Nanobody variants against a bacterial 7,8-dihydroneopterin aldolase

The surface this nanobody covers is a largely helical face of bacterial 7,8-dihydroneopterin aldolase, where hydrophobic side chains lie among charged and polar ones, with loops alongside. All structures here are computed, and every verdict on binding comes from a prediction about the interface, not a measurement.

Target sequence: MSRDVIRMTNMSFYGHHGVDDSERELGGRFSLDVELYCDLRAAGRSDSLHDTVDYKAVYELVRQVEAGCNYKLLEALVHDVAQAVLSRFVVDAVTVRARKQSVPLGGLIDHTEIEIHRTRSDLET

Starting nanobody: EVQLVESGGGLVQPGRSLTLSCAASGFTVRFALMGWYRQAPGKQRELVAAIEVWTTTYADSVKGRFTISRDNAKNSIYLQMNSLRPEDTALYYCARLMASGESLKVTYWGQGTQVTVSS

Predicted structure:
């Protein structure tokens, strides 16, 4: 597995995800990180888009997955994002993080976050 | 591992319809870029139709006659071929494509299913 990584950080969405029916109906703010693990040496030498992953295409795919379903669990959202990225792009592995803004109840947190890491073989079995 | 199995080919009269099926295993079709290609005798393999998450693309020669679709529950894609013509005679292949830089490359091919439109 390559140690090189492309990070797309804090992609913000307004989505209709959550366990509560009202939460899904009203929607809320979510953000996603996607990290692509792939060998970047060829692109570094050539300075050519042909030798790397098209980040605009990755962003658009993530938007389409997020918009295409109302998820109850962030785990399901990040699972589908990881599956989509590995299904479309030639990368060794992907890390996906999703963050949901939380309203404090007697305490303060910035968000809750789910992170998964998947290789191509993880999804093919 | 990854397999693509086409079915539904056969001999049909001009003007009739056929539906081709492609069952995928070893990956899910839900988010994959999939396509149908065909190869007529003596010609190169050409793209007929492609399907992404929400978009479809067709060769000019089949627009309005052919429809590509996806059934995630059956992990399959289909090609509905209406108003068939003798020039549609070809070996039809299911394909999985992946992005490679700015272009798309076929990473897996099916074995093909023969469609013959006899006049």
């Amino acid at each position: 597995m390559s140690r090189d990584v492309i990070r797309m950080t804090n992609m913000s969405f307004y989505g209709h995800h959550g366990v509560d029916d009202s939460e899904r109906e009203l929607g809320g703010r979510f953000s996603l990180d996607v990290e692509l693990y792939c060998d970047l040496r060829a692109a570094g030498r050539s300075d050519s888009l042909h030798d790397t992953v098209d980040y605009k295409a990755v962003y658009e795919l993530v938007r389409q997955v997020e918009a295409g379903c109302n998820y109850k669990l962030l785990e399901a959202l990040v699972h589908d994002v990881a599956q989509a990225v590995l299904s479309r792009f030639v990368v060794d592995a992907v890390t996906v993080r999703a963050r949901k803004q939380s309203v404090p109840l007697g305490g303060l947190i910035d968000h809750t976050e789910i992170e998964i890491h998947r290789t191509r073989s993880d999804l093919e079995t | 591992e990854v397999q693509l199995v086409e079915s539904g080919g056969g001999l049909v009269q001009p003007g009739r319809s056929l539906t081709l099926s492609c069952a995928a295993s070893g990956f899910t079709v839900r988010f994959a870029l999939m396509g149908w290609y065909r190869q007529a005798p003596g010609k190169q393999r050409e793209l007929v139709a492609a399907i992404e998450v929400w978009t479809t693309t067709y060769a000019d020669s089949v627009k309005g006659r052919f429809t590509i679709s996806r059934d995630n529950a059956k992990n399959s894609i289909y090609l509905q071929m209406n108003s068939l013509r003798p020039e549609d005679t070809a070996l039809y292949y299911c394909a999985r494509l992946m992005a490679s830089g700015e272009s798309l490359k076929v990473t897996y091919w099916g074995q093909g299913t023969q469609v013959t439109v006899s006049s």

Residues are numbered sequentially along each chain, not by an antibody scheme. In the starting model, the binder's CDR1 loop lies against target Asp80, Gln83 and Ala84, and CDR2 reaches target Gln64, Gly68 and Arg88. CDR3 runs along target Arg88, Phe89 and Val90 and out to Leu49 and His50. Each candidate is made from the best design so far and compared with it.

1. What follows from p.Glu102Pro in CDR3? Prediction: The swap comes out ahead and is carried forward. Like the glutamate, proline rests against target Leu49 and His50, so the contacts alone do not explain the gain. Its compact, uncharged ring may suit the leucine while also holding the loop in a useful shape.

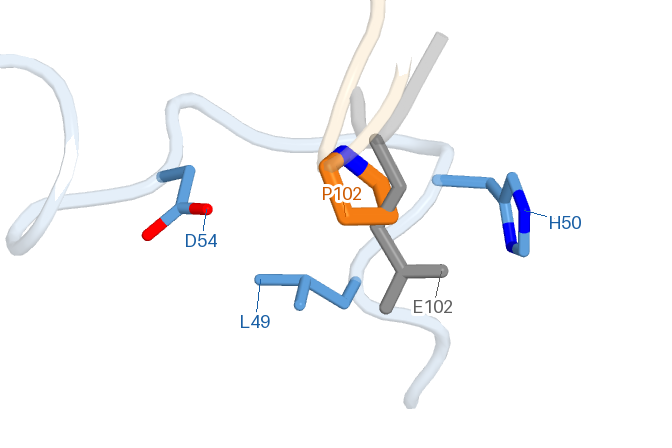
The p.Glu102Pro swap beside target Leu49, His50 and Asp54, with the old side chain gray, the new one orange and target residues blue. Dashes in these pictures mark polar contacts in a single prediction; only those that persist from model to model count as bonds in the text.

2. How do p.Arg30Asn and p.Phe31Tyr in CDR1 fare together with p.Trp54Met in CDR2? Prediction: Modelled affinity is higher, and all three swaps are kept. Binder position 30 gives up its salt bridge to target Asp80, but Tyr31 hydrogen-bonds to that aspartate, retaining the ring's contacts with Asp80, Gln83 and Ala84 while leaving Val65. Binder Met54 still touches target Gly68 but lacks the tryptophan's packing and hydrogen bond with Gln64. Elsewhere, binder Thr28 engages target Glu124, and binder Glu52 settles against target Arg88. No single swap can take the credit.

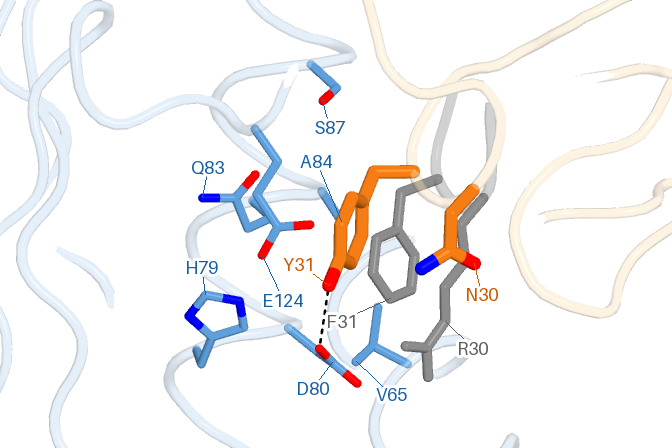
The p.Phe31Tyr and p.Arg30Asn swaps near target Asp80, Gln83 and Ala84.

3. What does p.Ala99Met do in CDR3? Prediction: This candidate falls far behind. Methionine keeps alanine's backbone-to-backbone hydrogen bond with target Arg88 and its packing against Arg88 and Phe89. Farther away, binder Met54 gains target Gln64, while binder Thr28 and Glu52 lose target Glu124 and Leu61, respectively. The extra bulk may shift how the whole nanobody sits.

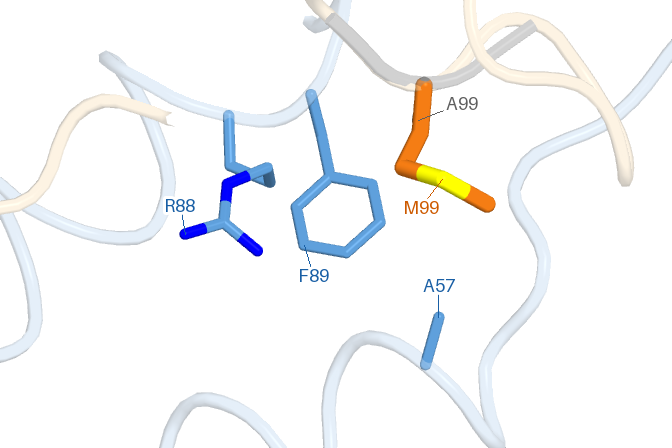
The p.Ala99Met swap with target Ala57, Arg88 and Phe89.

4. Where does p.Arg96Phe, also in CDR3, rank? Prediction: Computed affinity is lower, so the arginine stays. It donates a hydrogen bond to the backbone of target Ser87, a residue that phenylalanine only grazes. Binder Glu52 and Leu104 also lose their packing against target Arg88. A ring with no hydrogen-bond donor probably cannot replace this polar anchor.

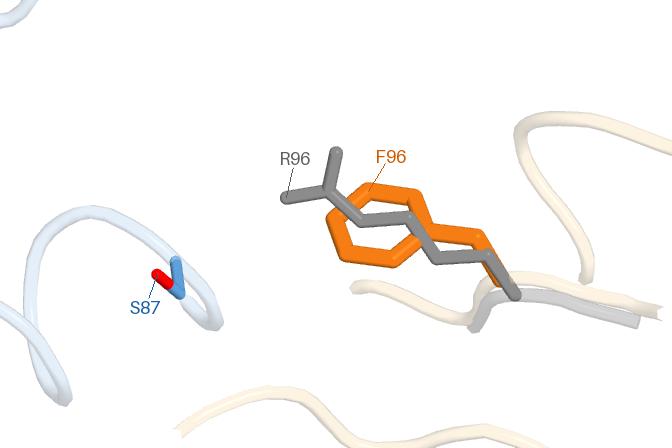
The p.Arg96Phe swap next to target Ser87.

5. What comes of combining p.Ala32Asn, p.Glu52Asp and p.Gly101Trp, one in each CDR? Prediction: The set is expected to be severely damaging, and the nanobody cannot be placed reliably. Beforehand, binder Glu52 forms a salt bridge with target Arg88, binder Ala32 brushes target Ser87, and binder Gly101 skims target Leu49, His50, Thr52 and Asp54. A shorter acid might not reach its partner, and larger residues might not fit, but these effects cannot be separated here.

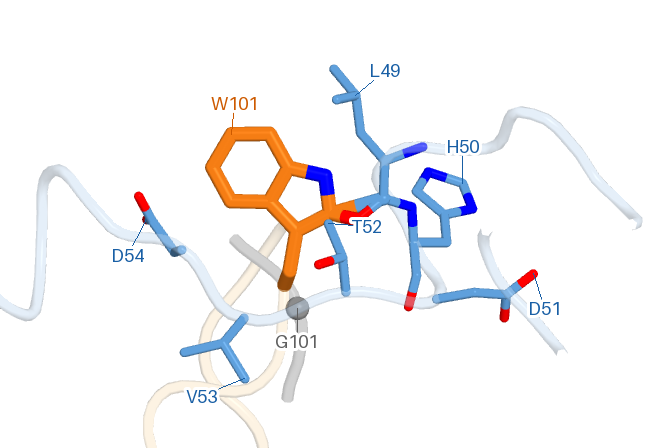
The p.Gly101Trp swap among target Leu49, His50, Thr52 and Asp54.

6. How does a candidate with p.Tyr31Arg, p.Val53Ile and p.Ala99Arg compare? Prediction: It ranks far lower, with no dependable model of the complex. The swaps remove the aromatic ring lying on target Asp80, Gln83 and Ala84, enlarge the CDR2 residue facing target Gln64 and Val65, and put a long cation beside target Arg88. Crowding at binder position 99 would agree with candidate 3, though the cause is not isolated.

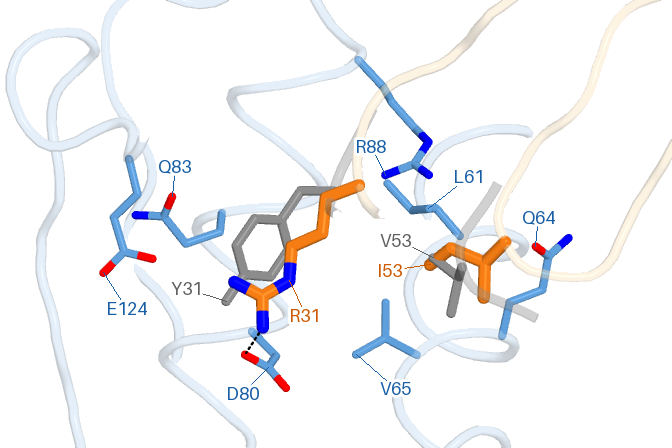
The p.Tyr31Arg and p.Val53Ile swaps with target Gln64, Val65, Asp80 and Gln83.

7. What is the effect of p.Pro102Leu in CDR3? Prediction: Expected affinity is much lower, and proline is retained. Leucine still meets target Leu49 but trades His50 for Asp54, and binder Leu104 comes away from target Arg88. Since leucine is also nonpolar, proline's advantage probably owes more to its shape or backbone constraint than to hydrophobicity alone.

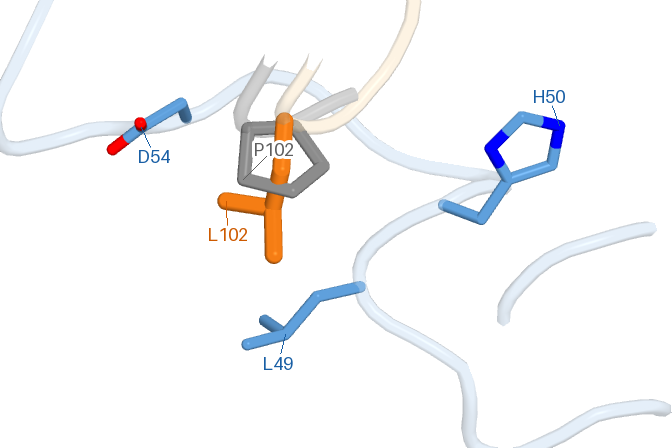
The p.Pro102Leu swap beside target Leu49, His50 and Asp54.

8. What happens with p.Gly101Glu alone? Prediction: The candidate comes out far behind, and its position on the target is uncertain. This CDR3 glycine passes close to target Leu49, His50, Thr52 and Asp54 with only light contact. Glutamate could crowd that space, repel the aspartate or disfavor a turn that glycine makes easily.

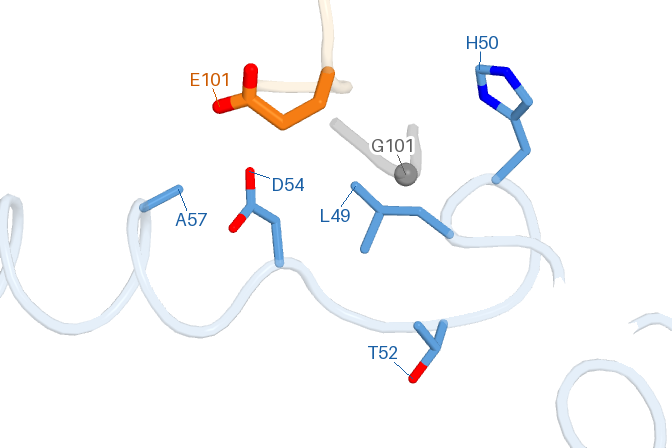
The p.Gly101Glu variant laid onto the earlier design's pose, near target Leu49, His50, Thr52 and Asp54.

9. How does the design respond to p.Val53Leu in CDR2? Prediction: The swap is computed to be advantageous and joins the best design so far. Both side chains lie against target Gln64 and Val65, but leucine reaches farther and may fit this helix more snugly. Binder Glu52 gains a backbone hydrogen bond to target Gln64. Binder Thr28 picks up target Thr125 while losing its hydrogen bond to Glu124, and binder Leu104 leaves target Arg88.

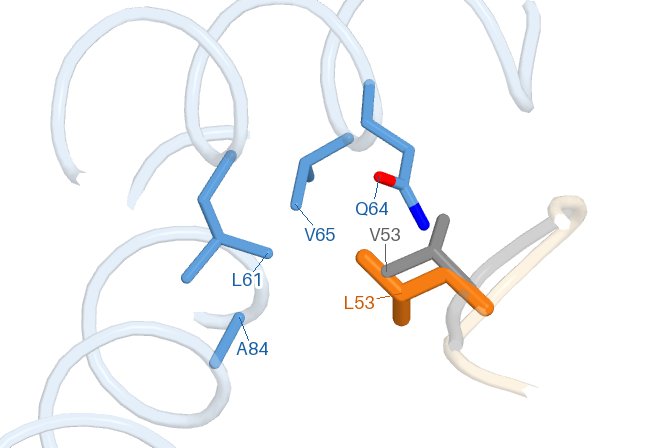
The p.Val53Leu swap with target Leu61, Gln64, Val65 and Ala84.

10. What does p.Arg96Ala mean for the interface? Prediction: Modelled affinity drops sharply. Alanine makes no lasting contact with the target, so the hydrogen bond to the Ser87 backbone disappears. Binder Tyr31 gains contacts with target Val65 and Arg88, while binder Thr28 moves from target Glu124 and Thr125 to Gln83. Together with candidate 4, this suggests that arginine's reach and hydrogen bonding matter here.

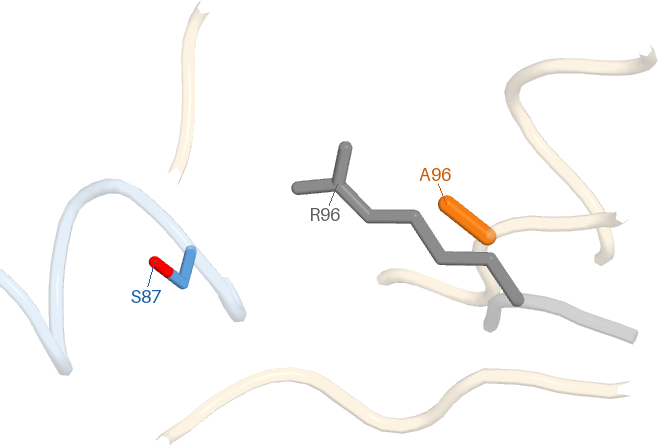
The p.Arg96Ala swap next to target Ser87.

11. Where do p.Tyr31Glu, p.Arg96Met and p.Pro102Trp leave the design? Prediction: It lands far behind, without a trustworthy bound arrangement. An acid replaces the ring beside target Asp80, methionine cannot supply arginine's hydrogen bond to target Ser87, and a bulky indole replaces the proline at target Leu49 and His50. Each is a plausible liability, but their shares are unknown.

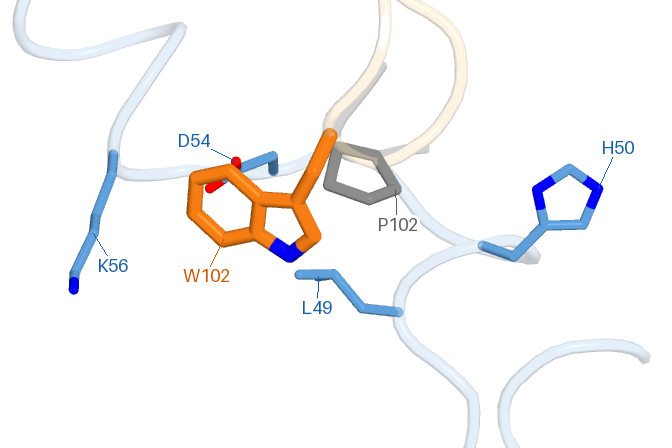
The p.Pro102Trp swap, with the variant laid onto the earlier design's pose, near target Leu49, His50, Asp54 and Lys56.

12. How does p.Leu33Ile in CDR1 fare? Prediction: The swap is expected to be strongly damaging. Leucine only brushes target Arg88, whereas isoleucine packs against it, and binder Gly101 gains a backbone hydrogen bond with target Thr52. Meanwhile, binder Thr28 loses target Glu124 and Thr125, and binder Glu52 loses its bond to target Gln64. The contacts do not clearly explain so large a drop, though branching nearer the backbone may disturb the loops.

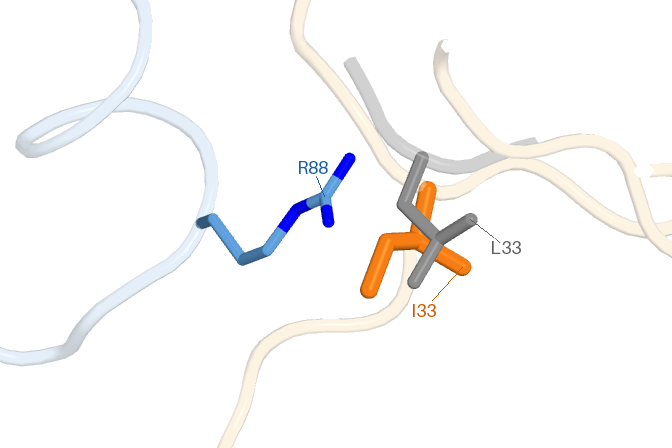
The p.Leu33Ile swap beside target Arg88.

13. What results from p.Asn30Lys and p.Tyr31Trp in CDR1 plus p.Lys105Arg in CDR3? Prediction: The set is tolerated, with computed affinity about the same, and is not carried forward. Tryptophan covers target Asp80, Gln83 and Ala84 as tyrosine does, but without the hydrogen bond. Binder position 30 still has no stable partner, and binder Arg105 just reaches target Val90. New hydrogen bonds from binder Thr28 to the backbone of target Glu124 and Thr125 bring no net gain.

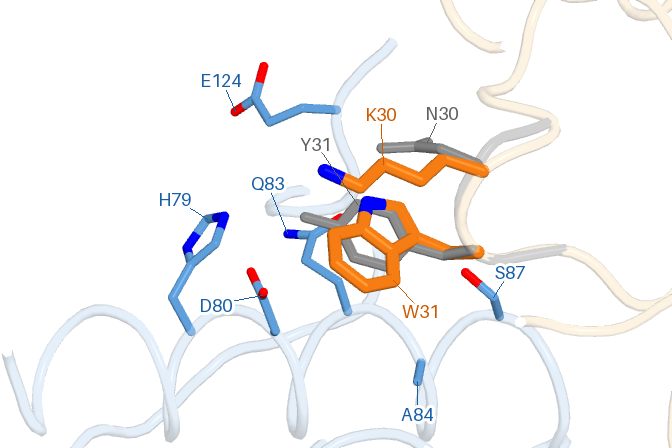
The p.Tyr31Trp and p.Asn30Lys swaps near target Asp80, Gln83 and Ala84.

14. What happens when p.Tyr31Phe is made by itself? Prediction: The two designs come out roughly level, and tyrosine stays. Phenylalanine loses the hydrogen bond to target Asp80 but preserves the packing on Asp80, Gln83 and Ala84. The ring therefore seems to matter more than the hydroxyl, which cautions against crediting that bond for the gain in candidate 2.

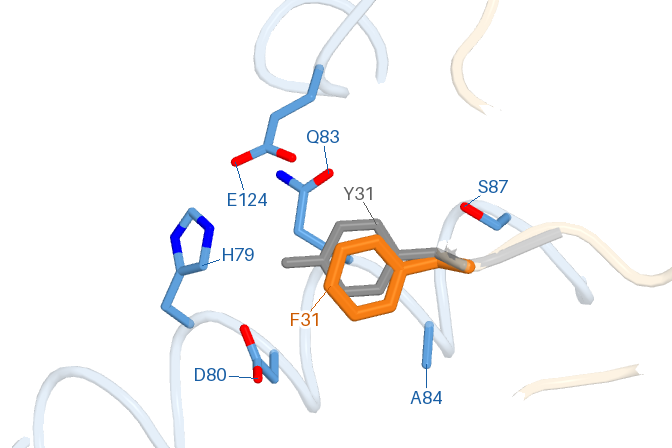
The p.Tyr31Phe swap near target Asp80, Gln83 and Ala84.

15. How do p.Leu53Ser and p.Thr55His in CDR2 combine with p.Ala99Gly in CDR3? Prediction: Expected affinity is far lower. Binder Ser53 loses target Val65 and hardly meets Gln64, although binder His55 keeps threonine's hydrogen bond to that glutamine. Binder Gly99 retains backbone bonding to target Arg88 but no longer packs against Arg88 or Phe89. Lost nonpolar contact at these two sites may outweigh new contacts around target His50, though no swap is tested alone.

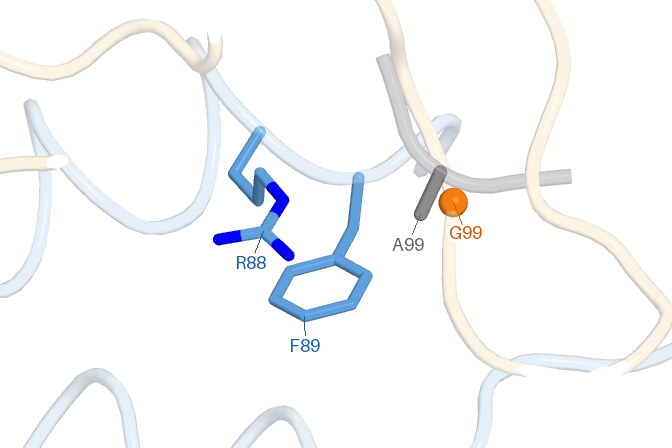
The p.Ala99Gly swap with target Arg88 and Phe89.

16. What is the outcome of p.Tyr31Asp, p.Arg96Ser and p.Ser100Glu? Prediction: This candidate trails by a wide margin, and no convincing complex emerges. It lacks both the ring that lies on target Asp80, Gln83 and Ala84 and the arginine that bonds to target Ser87. Repulsion between binder Asp31 and target Asp80 may add to the cost. Binder Ser100 has no regular target contact to lose, so its part is unclear.

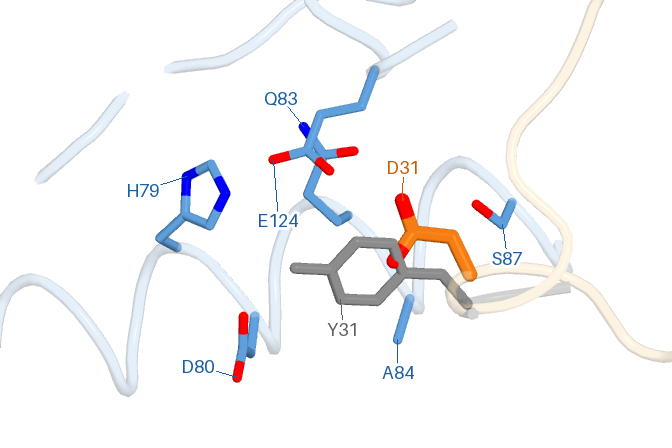
The p.Tyr31Asp swap, with the variant laid onto the earlier design's pose, near target Asp80, Gln83 and Ala84.

17. Where does p.Ala99Tyr in CDR3 rank? Prediction: The swap is modelled as heavily damaging. Tyrosine keeps alanine's contacts with target Arg88 and Phe89 and adds Ala57. However, binder Glu52 and Thr55 both lose their hydrogen bonds to target Gln64, and binder Thr28 leaves target Glu124. As with methionine, a large residue here appears to fit locally at the expense of the other loops.

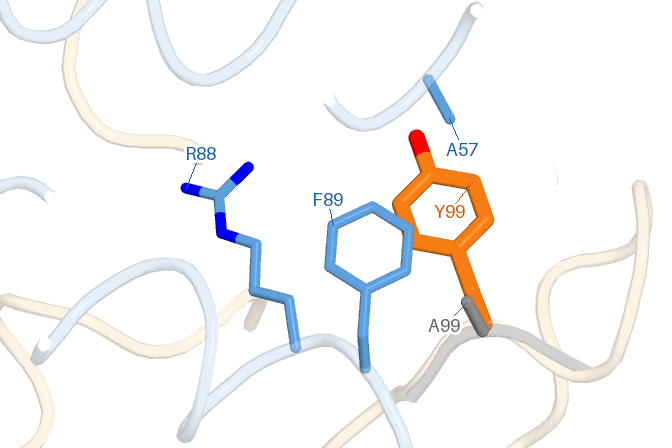
The p.Ala99Tyr swap with target Ala57, Arg88 and Phe89.

The best design overall is candidate 9, which carries p.Arg30Asn, p.Phe31Tyr, p.Val53Leu, p.Trp54Met and p.Glu102Pro. It comes out far ahead of the start in the prediction, and its interface is modelled with confidence.

Final nanobody: EVQLVESGGGLVQPGRSLTLSCAASGFTVNYALMGWYRQAPGKQRELVAAIELMTTTYADSVKGRFTISRDNAKNSIYLQMNSLRPEDTALYYCARLMASGPSLKVTYWGQGTQVTVSS

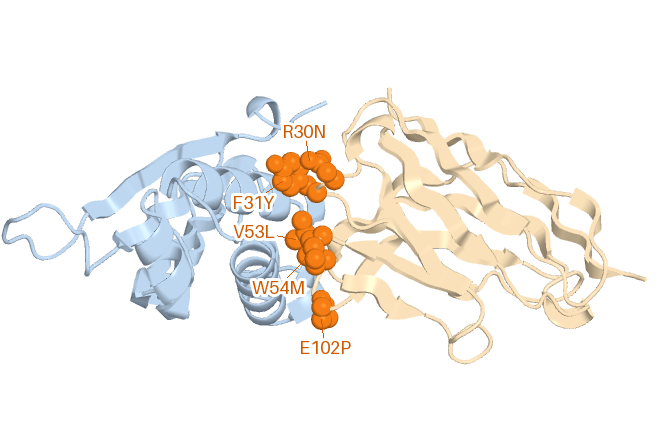
The whole final complex, with the target pale blue, the binder pale orange and the side chains that differ from the start as orange spheres.

Against this target, the predictions favor an aromatic ring at binder position 31, lying on target Asp80, Gln83 and Ala84. Tyrosine and phenylalanine serve about equally, and tryptophan is tolerated in the combination tried. In CDR2 they favor leucine over valine at position 53, against target Gln64 and Val65. Nearby, binder Glu52 forms a salt bridge with target Arg88 and binder Thr55 hydrogen-bonds to target Gln64, though neither is varied alone.

In CDR3, the predictions favor arginine at 96 to reach the backbone of target Ser87, alanine at 99 to sit closely on target Arg88 and Phe89, and glycine at 101 followed by proline at 102 beside target Leu49 and His50. Binder Met98, on target Arg88, Phe89 and Val90, and binder Thr28, on target Glu124 and Thr125, complete the modelled interface but remain untested.

The binder changes predicted to be damaging include bulk at 99, glutamate at 101, leucine at 102, isoleucine in place of Leu33 and loss of Arg96. Charged residues at 31, serine at 53 and glycine at 99 are also suspect, although they appear only alongside other swaps. Added contact at one position does not ensure higher predicted affinity, so each swap is best judged by how all three loops sit afterward.